The starting design is a nanobody of 124 residues, modelled against a ChrR-like cupin domain-containing protein from the Agaricomycotina. All structures and changes in binding described here are predictions, and none has been measured.

Target sequence: MPKPQTEFQDSAAIPAAYITPADPASTGHTTIRVLSRDPETGDQTAILHHPPGAEWGEAGGVTHVYYEECVILKGRIYDKSLGKWFGPGNFCCRNPGMVHGPYMSDEKEGCEEIAYIRYPPKA

Starting nanobody: QVQLQESGGGLVQAGGSLKLSCTASGLYFPMMVMGWFRQIARKKREFVASIPGFRGTANYLDSVKGRFIISRDDAKNTLYLQMNSLKPEDTAVYYCAARSADGSRDFEESYAYWGQGTQVTVSS

Folding the sequences together gives this model.
């Protein structure tokens, strides 16, 4: 099934929900607002919000388990493994198996990103 | 604001069946790995079963494999555990729990959110 069609609407009106952090010691939990989702595959486009001063991910990074492409919209994210901050317009592409993170967000603005998430077919 | 609530526990005869439910709120349930743990008196909580979101394969403790069936209904934000062929050694408090799909291990410390538990007692 394709994603349901929608007209322009304000993404801020979409309810946010928490997603579980990869590390229980993570601070400031990330929320997700799902803009569109294919109910058969689970493929989705969403906005992720990392609150100000959040830290997440595991020491040594986490192994990604779905396809994800992201573009930063606001604030910035520090990638502790790369040792660099990344602000608006930066993007990444993650395939299953990629080790990435850990991260922290800007102390004042946090970080907001748009994510395109796809799931592998069942093996 | 995150809440996991178990139900369906109780007393059952050995060889019997019981179905546990867990409802979740505040979480984006479809992306969570959902799991069941149990605590036999005064012991560390042990992993029982987990089920990843979309297209994931369930994982089971060896001693329950073939007897217990984990399932989920993402539309109702509800996790289930069908427990068949129950034995007295299955007597425990059963906990619903949620973790990120990243990190991928079913150890107790990988789960960030927990329910209050529901007692299952299996008599001979």
């Amino acid at each position: 099934m394709p994603k349901p069609q929608t007209e322009f609407q304000d993404s801020a009106a979409i309810p946010a929900a928490y997603i579980t952090p990869a590390d229980p010691a993570s601070t400031g939990h990330t929320t997700i607002r799902v803009l569109s989702r294919d109910p058969e595959t689970g493929d989705q486009t969403a906005i992720l919000h990392h609150p100000p001063g959040a830290e997440w991910g595991e020491a040594g990074g986490v192994t990604h388990v779905y396809y994800e492409e992201c573009v930063i919209l606001k604030g910035r994210i520090y990638d502790k493994s790369l040792g660099k901050w990344f602000g608006p317009g930066n993007f990444c592409c993650r395939n299953p198996g990629m080790v990435h993170g850990p991260y922290m967000s800007d102390e004042k603005e946090g970080c907001e990103e748009i994510a395109y998430i796809r799931y592998p077919p069942k093996a | 604001q995150v809440q996991l609530q178990e139900s369906g526990g109780g007393l059952v005869q050995a060889g019997g069946s019981l179905k546990l439910s867990c409802t979740a709120s505040g979480l984006y349930f479809p992306m969570m790995v959902m799991g069941w743990f149990r605590q036999i008196a005064r012991k560390k909580r042990e992993f029982v079963a987990s089920i990843p979101g979309f297209r994931g394969t369930a994982n089971y403790l060896d001693s329950v494999k073939g007897r217990f069936i984990i399932s989920r209904d993402d539309a109702k934000n509800t996790l289930y555990l069908q427990m068949n062929s129950l034995k007295p050694e299955d007597t425990a408090v059963y906990y619903c729990a949620a973790r990120s799909a990243d990190g991928s291990r079913d150890f107790e410390e990988s789960y960030a959110y927990w329910g209050q538990g529901t007692q299952v007692t299996v008599s001979s």

Residues are numbered sequentially along each chain, without an antibody numbering scheme. The binder's CDR1 lies against a target strand, where G26 and Y28 form backbone hydrogen bonds with target Y18. Binder V2 and L27 rest on that same tyrosine. The Y28 side chain lies against target I19, I32, V34 and Q44 and hydrogen bonds to Q44, while binder M31 meets target Y66 and I117, and M32 meets I19.

In CDR2, F54 sits against target R37, G42 and Y119, and R55 reaches target T41 and the loop from Y119 to P121. In CDR3, D102 contacts target V62, A112 contacts P21, and Y113 lies against T20 and H29, hydrogen bonding to the latter. Each round alters the working design, the best found so far.

## Round 1: position 99

The substitution R to T at position 99 gives a predicted affinity below that of the working design. This CDR3 arginine has no persistent contact with the target, and the variant cannot be placed reliably, so contacts do not explain the loss. The arginine may help shape its own loop, and it stays.

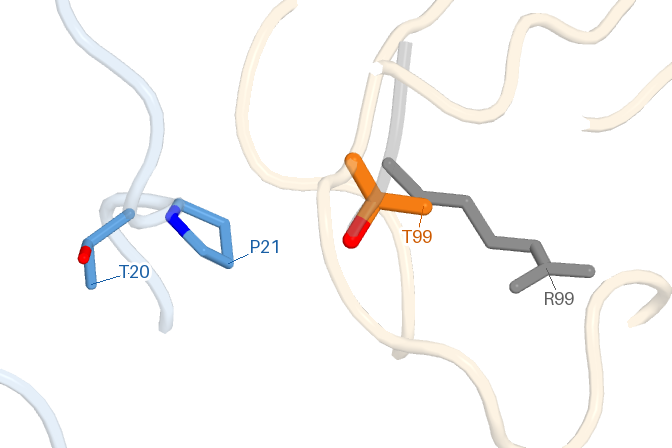
R to T at position 99 near target T20 and P21, with the old side chain gray, the new one orange and target residues blue. Here and below, any dashes link polar atoms that lie close in one sampled model; the description keeps to bonds found in a majority of the models.

## Round 2: position 100

For S to T at position 100, the computed verdict is detrimental. The CDR3 serine only grazes target T20, P21 and A22, and with threonine the model finds no dependable binding arrangement. An added methyl group and branching near the backbone may crowd this spot. Serine is retained.

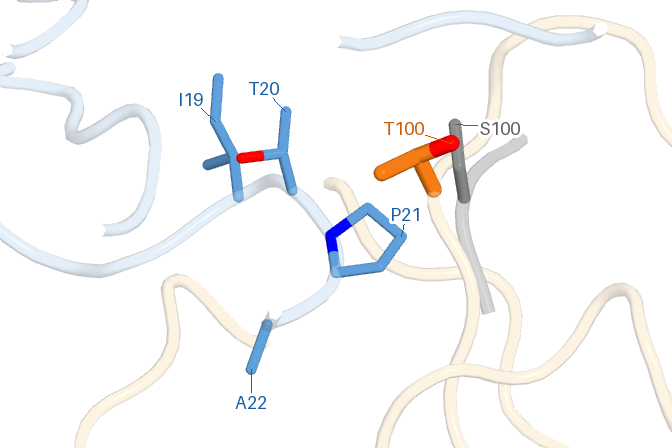
S to T at position 100, beside target I19, T20, P21 and A22.

## Round 3: position 102

With D to S at position 102, predicted binding suffers. The CDR3 aspartate rests against target V62, whereas the variant's placement is uncertain. Serine may be too short to supply useful contact here, and the substitution is dropped.

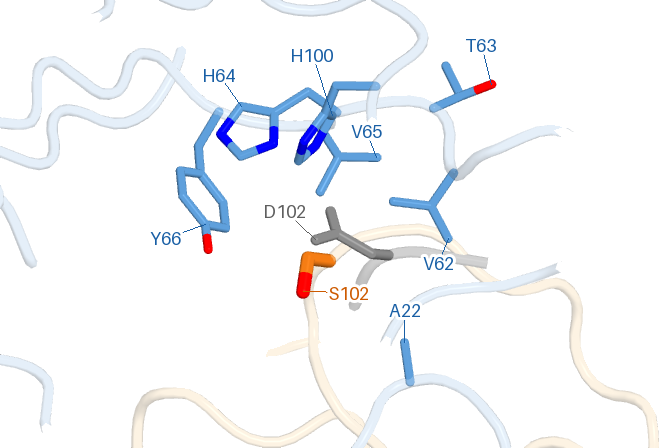
D to S at position 102, with target V62, T63, H64 and Y66 among the residues drawn.

## Round 4: positions 27 and 54

Together, L to R at position 27 and F to L at position 54 bring a large expected loss of affinity. The first puts a charge where CDR1 leans on target Y18, and the second removes the aromatic ring lying against target R37, G42 and Y119. Either could be responsible, since the variant yields no trustworthy complex in which to compare them. Neither is kept.

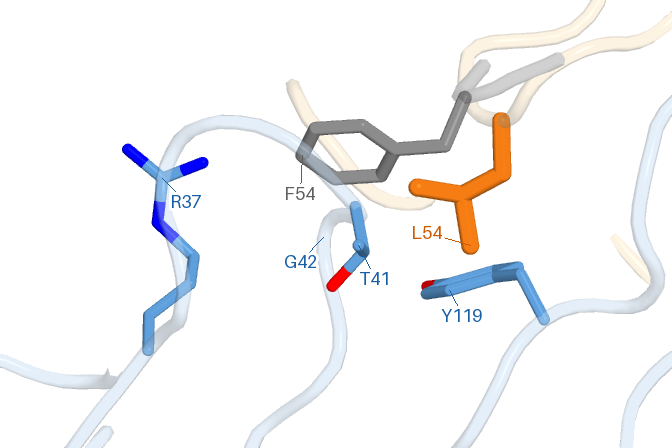
F to L at position 54, with the variant laid onto the earlier design's pose beside target R37, T41, G42 and Y119.

## Round 5: positions 55 and 98

The variant with R to P at position 55 and A to G at position 98 roughly equals the working design in predicted affinity. Arginine hydrogen bonds to the backbone of target Y119 and P120. Proline cannot donate such bonds, but it nestles against Y119, P120 and K122, and binder Y113 gains a bond to the backbone of target T20. These changes may offset one another. Position 98 in CDR3 has no lasting target contact in either form, and the working design stands.

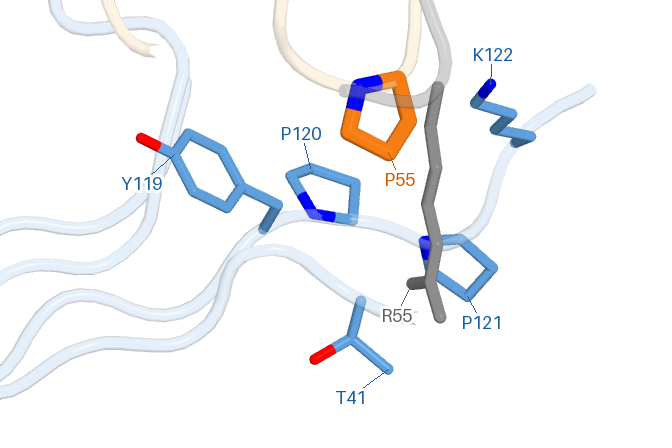
R to P at position 55, near target T41, Y119, P120, P121 and K122.

## Round 6: positions 54 and 99

The pairing of F to Y at position 54 with R to G at position 99 is judged unfavorable by the prediction. Tyrosine adds a hydroxyl to the ring beside target R37, G42 and Y119, while glycine may loosen CDR3. No reliable complex emerges, and because position 99 has already proved sensitive, the loss cannot be pinned on the tyrosine. Both are discarded.

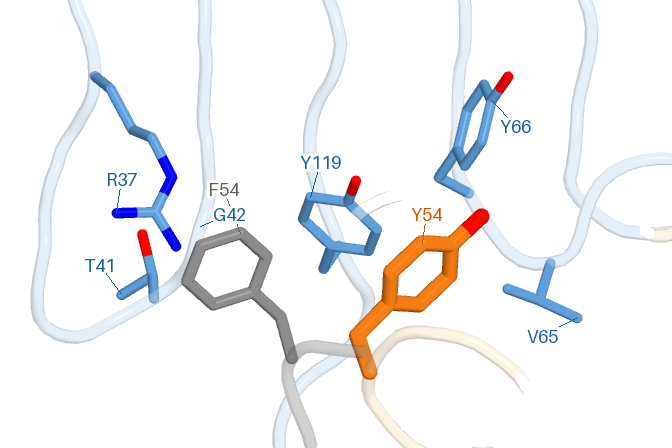
F to Y at position 54, with target R37, G42 and Y119 among the residues drawn.

## Round 7: position 109

After E to I at position 109, modelled binding is essentially unaffected. The CDR3 glutamate merely brushes target P24, whereas isoleucine settles against it, and binder A112 picks up target A22. These small nonpolar contacts appear too peripheral to matter, so glutamate remains.

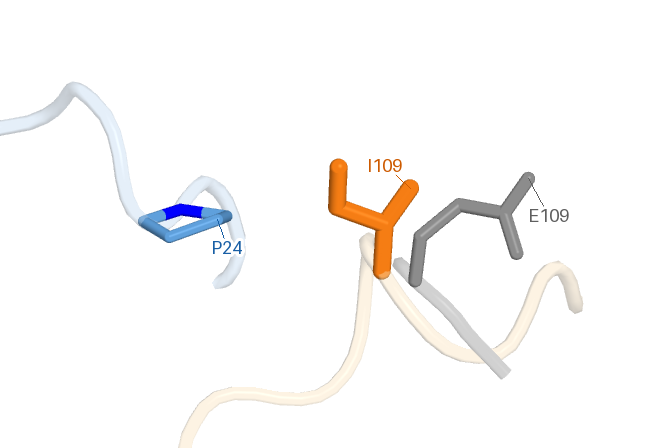
E to I at position 109, next to target P24.

## Round 8: position 57

The substitution T to R at position 57 registers little or no change in predicted affinity. This CDR2 threonine makes no sustained contact, and the longer arginine only just reaches target A123 at the end of the chain. Such a glancing contact presumably adds little, and it is not carried forward.

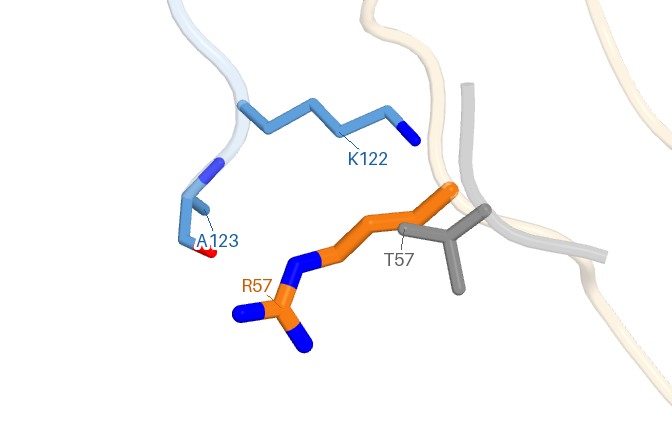
T to R at position 57, near target K122 and A123.

## Round 9: positions 103 and 105

With G to Y at position 103 and R to K at position 105, predicted affinity exceeds that of the working design. The glycine only skims target E58, V62 and T63, but tyrosine lies against G57 and E58 and hydrogen bonds to the G57 backbone. Lysine lightly touches E58, where arginine had no stable contact.

Neighboring CDR3 residues respond as well. Binder D102 leaves target V62 and forms a backbone hydrogen bond with E58, and binder S104 also bonds to E58. The gain plausibly comes from this closer fit between the loops, although the two substitutions are not tested apart. Both enter the working design.

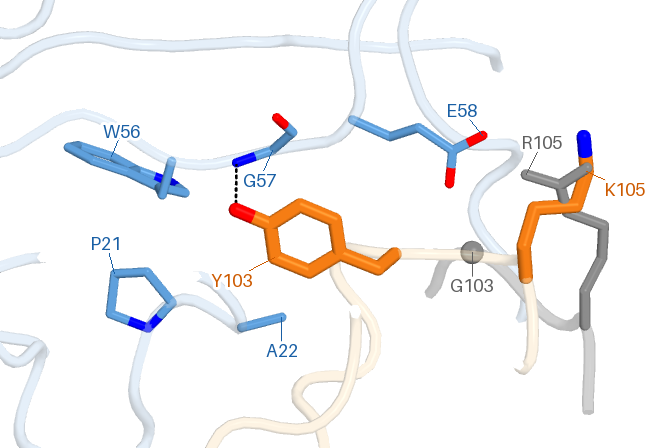
G to Y at position 103 and R to K at position 105, with target P21, A22, W56, G57 and E58.

## Round 10: position 103

The computed assessment of Y to K at position 103 is negative. Lysine keeps a hydrogen bond to the backbone of target G57 and still meets E58, but no longer packs against G57. Binder D102 loses its backbone bond with E58, though F54 gains contact with target T41. A flat ring seems to support this loop better than a flexible chain, even one opposite in charge to E58. Tyrosine stays.

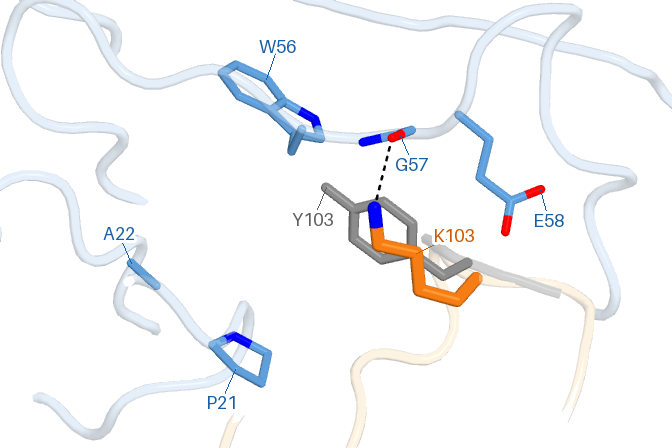
Y to K at position 103, with target W56, G57 and E58 among the residues drawn.

## Round 11: positions 31 and 103

Under M to F at position 31 and Y to F at position 103, modelled binding weakens. In CDR1, phenylalanine extends the methionine's contact with target I117 to I19, I32, Q44 and Y66. In CDR3, removing the hydroxyl costs the bond to target G57, and the ring only grazes P21 and E58. Binder D102 again loses its bond with E58 and returns to target V62. The hydroxyl may anchor the loop, though crowding at position 31 cannot be excluded. Neither substitution is adopted.

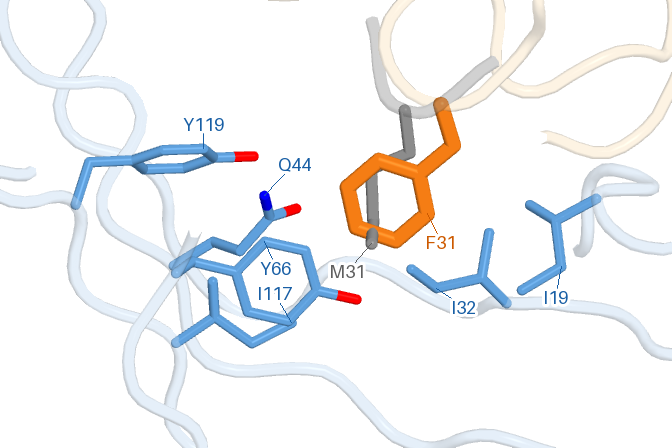
M to F at position 31, among target I19, I32, Q44, Y66, I117 and Y119.

## Round 12: positions 102 and 104

Combining D to S at position 102 with S to V at position 104 signals a steep fall in predicted affinity. The aspartate lies against target W56 and bonds to E58 through its backbone, while S104 bonds to E58 through both backbone and side chain. Valine lacks the hydroxyl, and serine at 102 offers less surface. Both changes could undermine the loop, but the variant has no dependable placement to confirm this. Both are set aside.

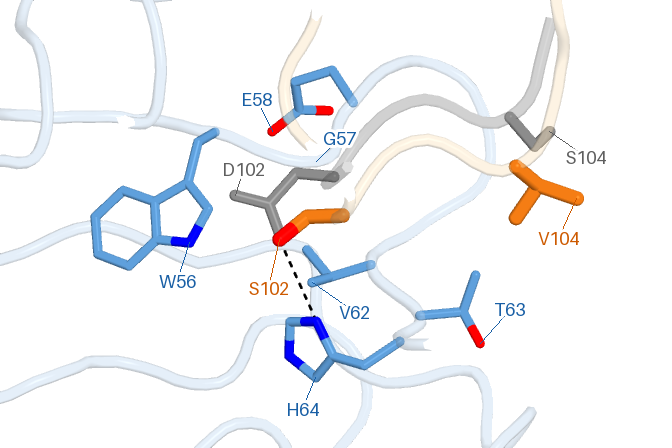
D to S at position 102 and S to V at position 104, with target W56, G57, E58 and V62 among the residues drawn.

## Round 13: positions 102 and 107

The affinity predicted for D to W at position 102 with F to T at position 107 far surpasses that of the working design. Tryptophan gives up the backbone bond with target E58 but spreads across I19, T20, T30, H50 and W56, and binder Y113 gains contact with I19. A broad indole ring suits these aliphatic and aromatic surfaces and avoids burying a charge. Position 107 has no regular target contact before or after, so tryptophan is the likelier cause, though it is not tested alone. Both are carried forward.

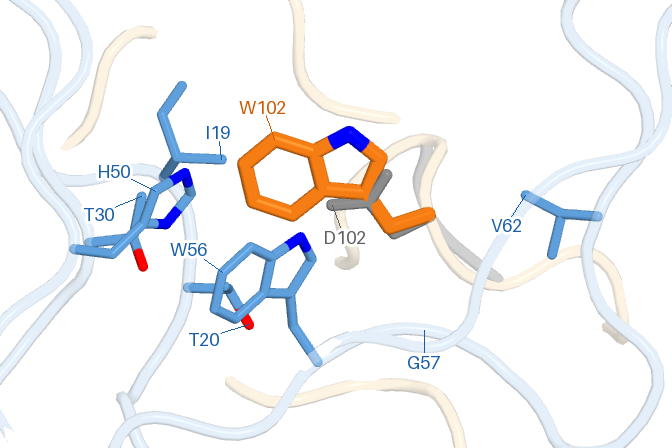
D to W at position 102, with target I19, T20, T30, H50 and W56 among the residues drawn.

## Round 14: position 110

For S to K at position 110, the prediction is strongly detrimental. Both side chains make only slight contact with target E58, and binder Y113 loses its contact with target I19. These small differences do not account for so large an effect, although the longer side chain might disturb CDR3. Serine is kept.

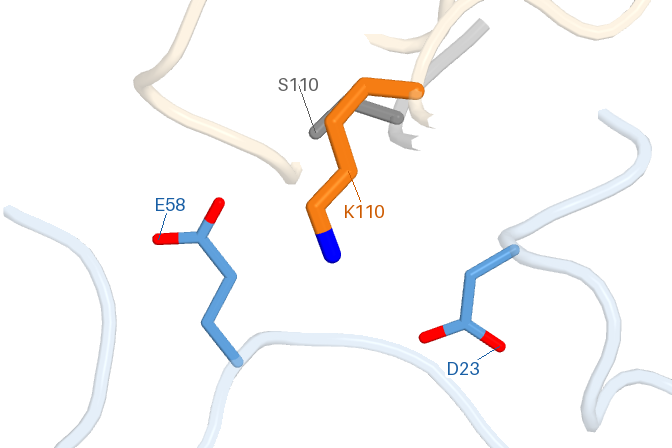
S to K at position 110, near target D23 and E58.

## Round 15: position 33

With V to T at position 33, predicted binding improves. Neither residue at this CDR1 position holds a contact with the target. Elsewhere, binder W102 gains a backbone bond with target E58 and K105 packs against E58, while L27 leaves target Y18. Exchanging a methyl for a hydroxyl may act indirectly, by adjusting how CDR3 sits. The substitution is kept.

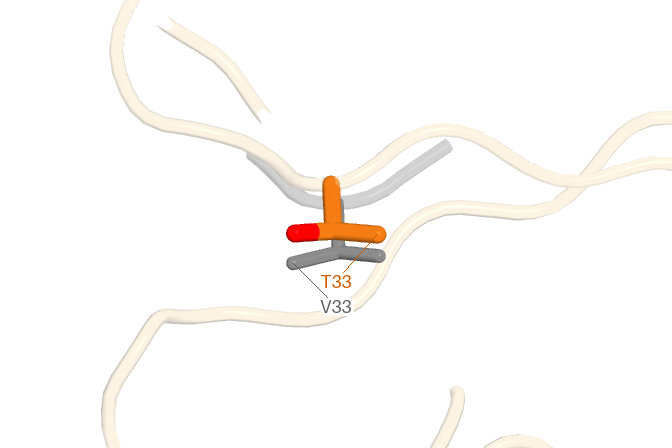
V to T at position 33, with no target residue close enough to be drawn.

## The resulting design

The round 15 design is the best overall, with a confidently modelled interface and far better predicted binding than the start. It carries T33, W102, Y103, K105 and T107.

Final nanobody: QVQLQESGGGLVQAGGSLKLSCTASGLYFPMMTMGWFRQIARKKREFVASIPGFRGTANYLDSVKGRFIISRDDAKNTLYLQMNSLKPEDTAVYYCAARSAWYSKDTEESYAYWGQGTQVTVSS

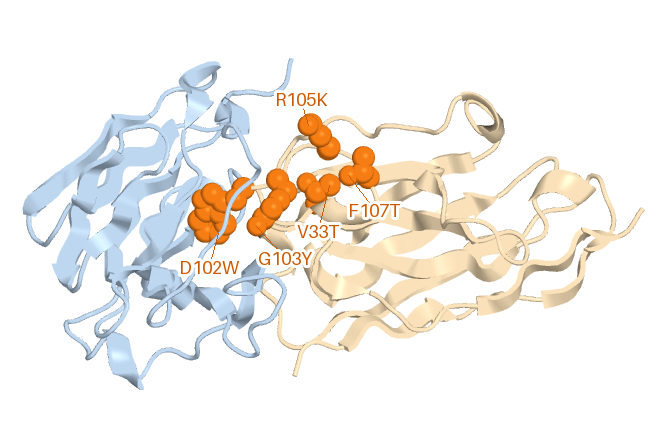
The whole final complex, with the target pale blue, the binder pale orange and side chains that differ from the start as orange spheres.

The predictions favor a binder that keeps its CDR1 backbone bonded to target Y18, with Y28 against target I32, V34 and Q44, and F54 against R37, G42 and Y119. In CDR3, they favor a large aromatic at 102 for the surface around target I19, H50 and W56, and a tyrosine at 103 that both covers and hydrogen bonds to G57. Binder S104 supplies a hydroxyl and K105 a salt bridge to target E58, while Y113 bonds to T20 and H29. Away from the interface, threonine is preferred to valine at 33.

The predictions disfavor serine at 102, lysine at 103 or 110, and threonine at 99 or 100. Paired losses also advise caution in replacing F54 or S104, or removing the Y103 hydroxyl. Extra contact at the rim, through positions 57 or 109, is expected to offer little.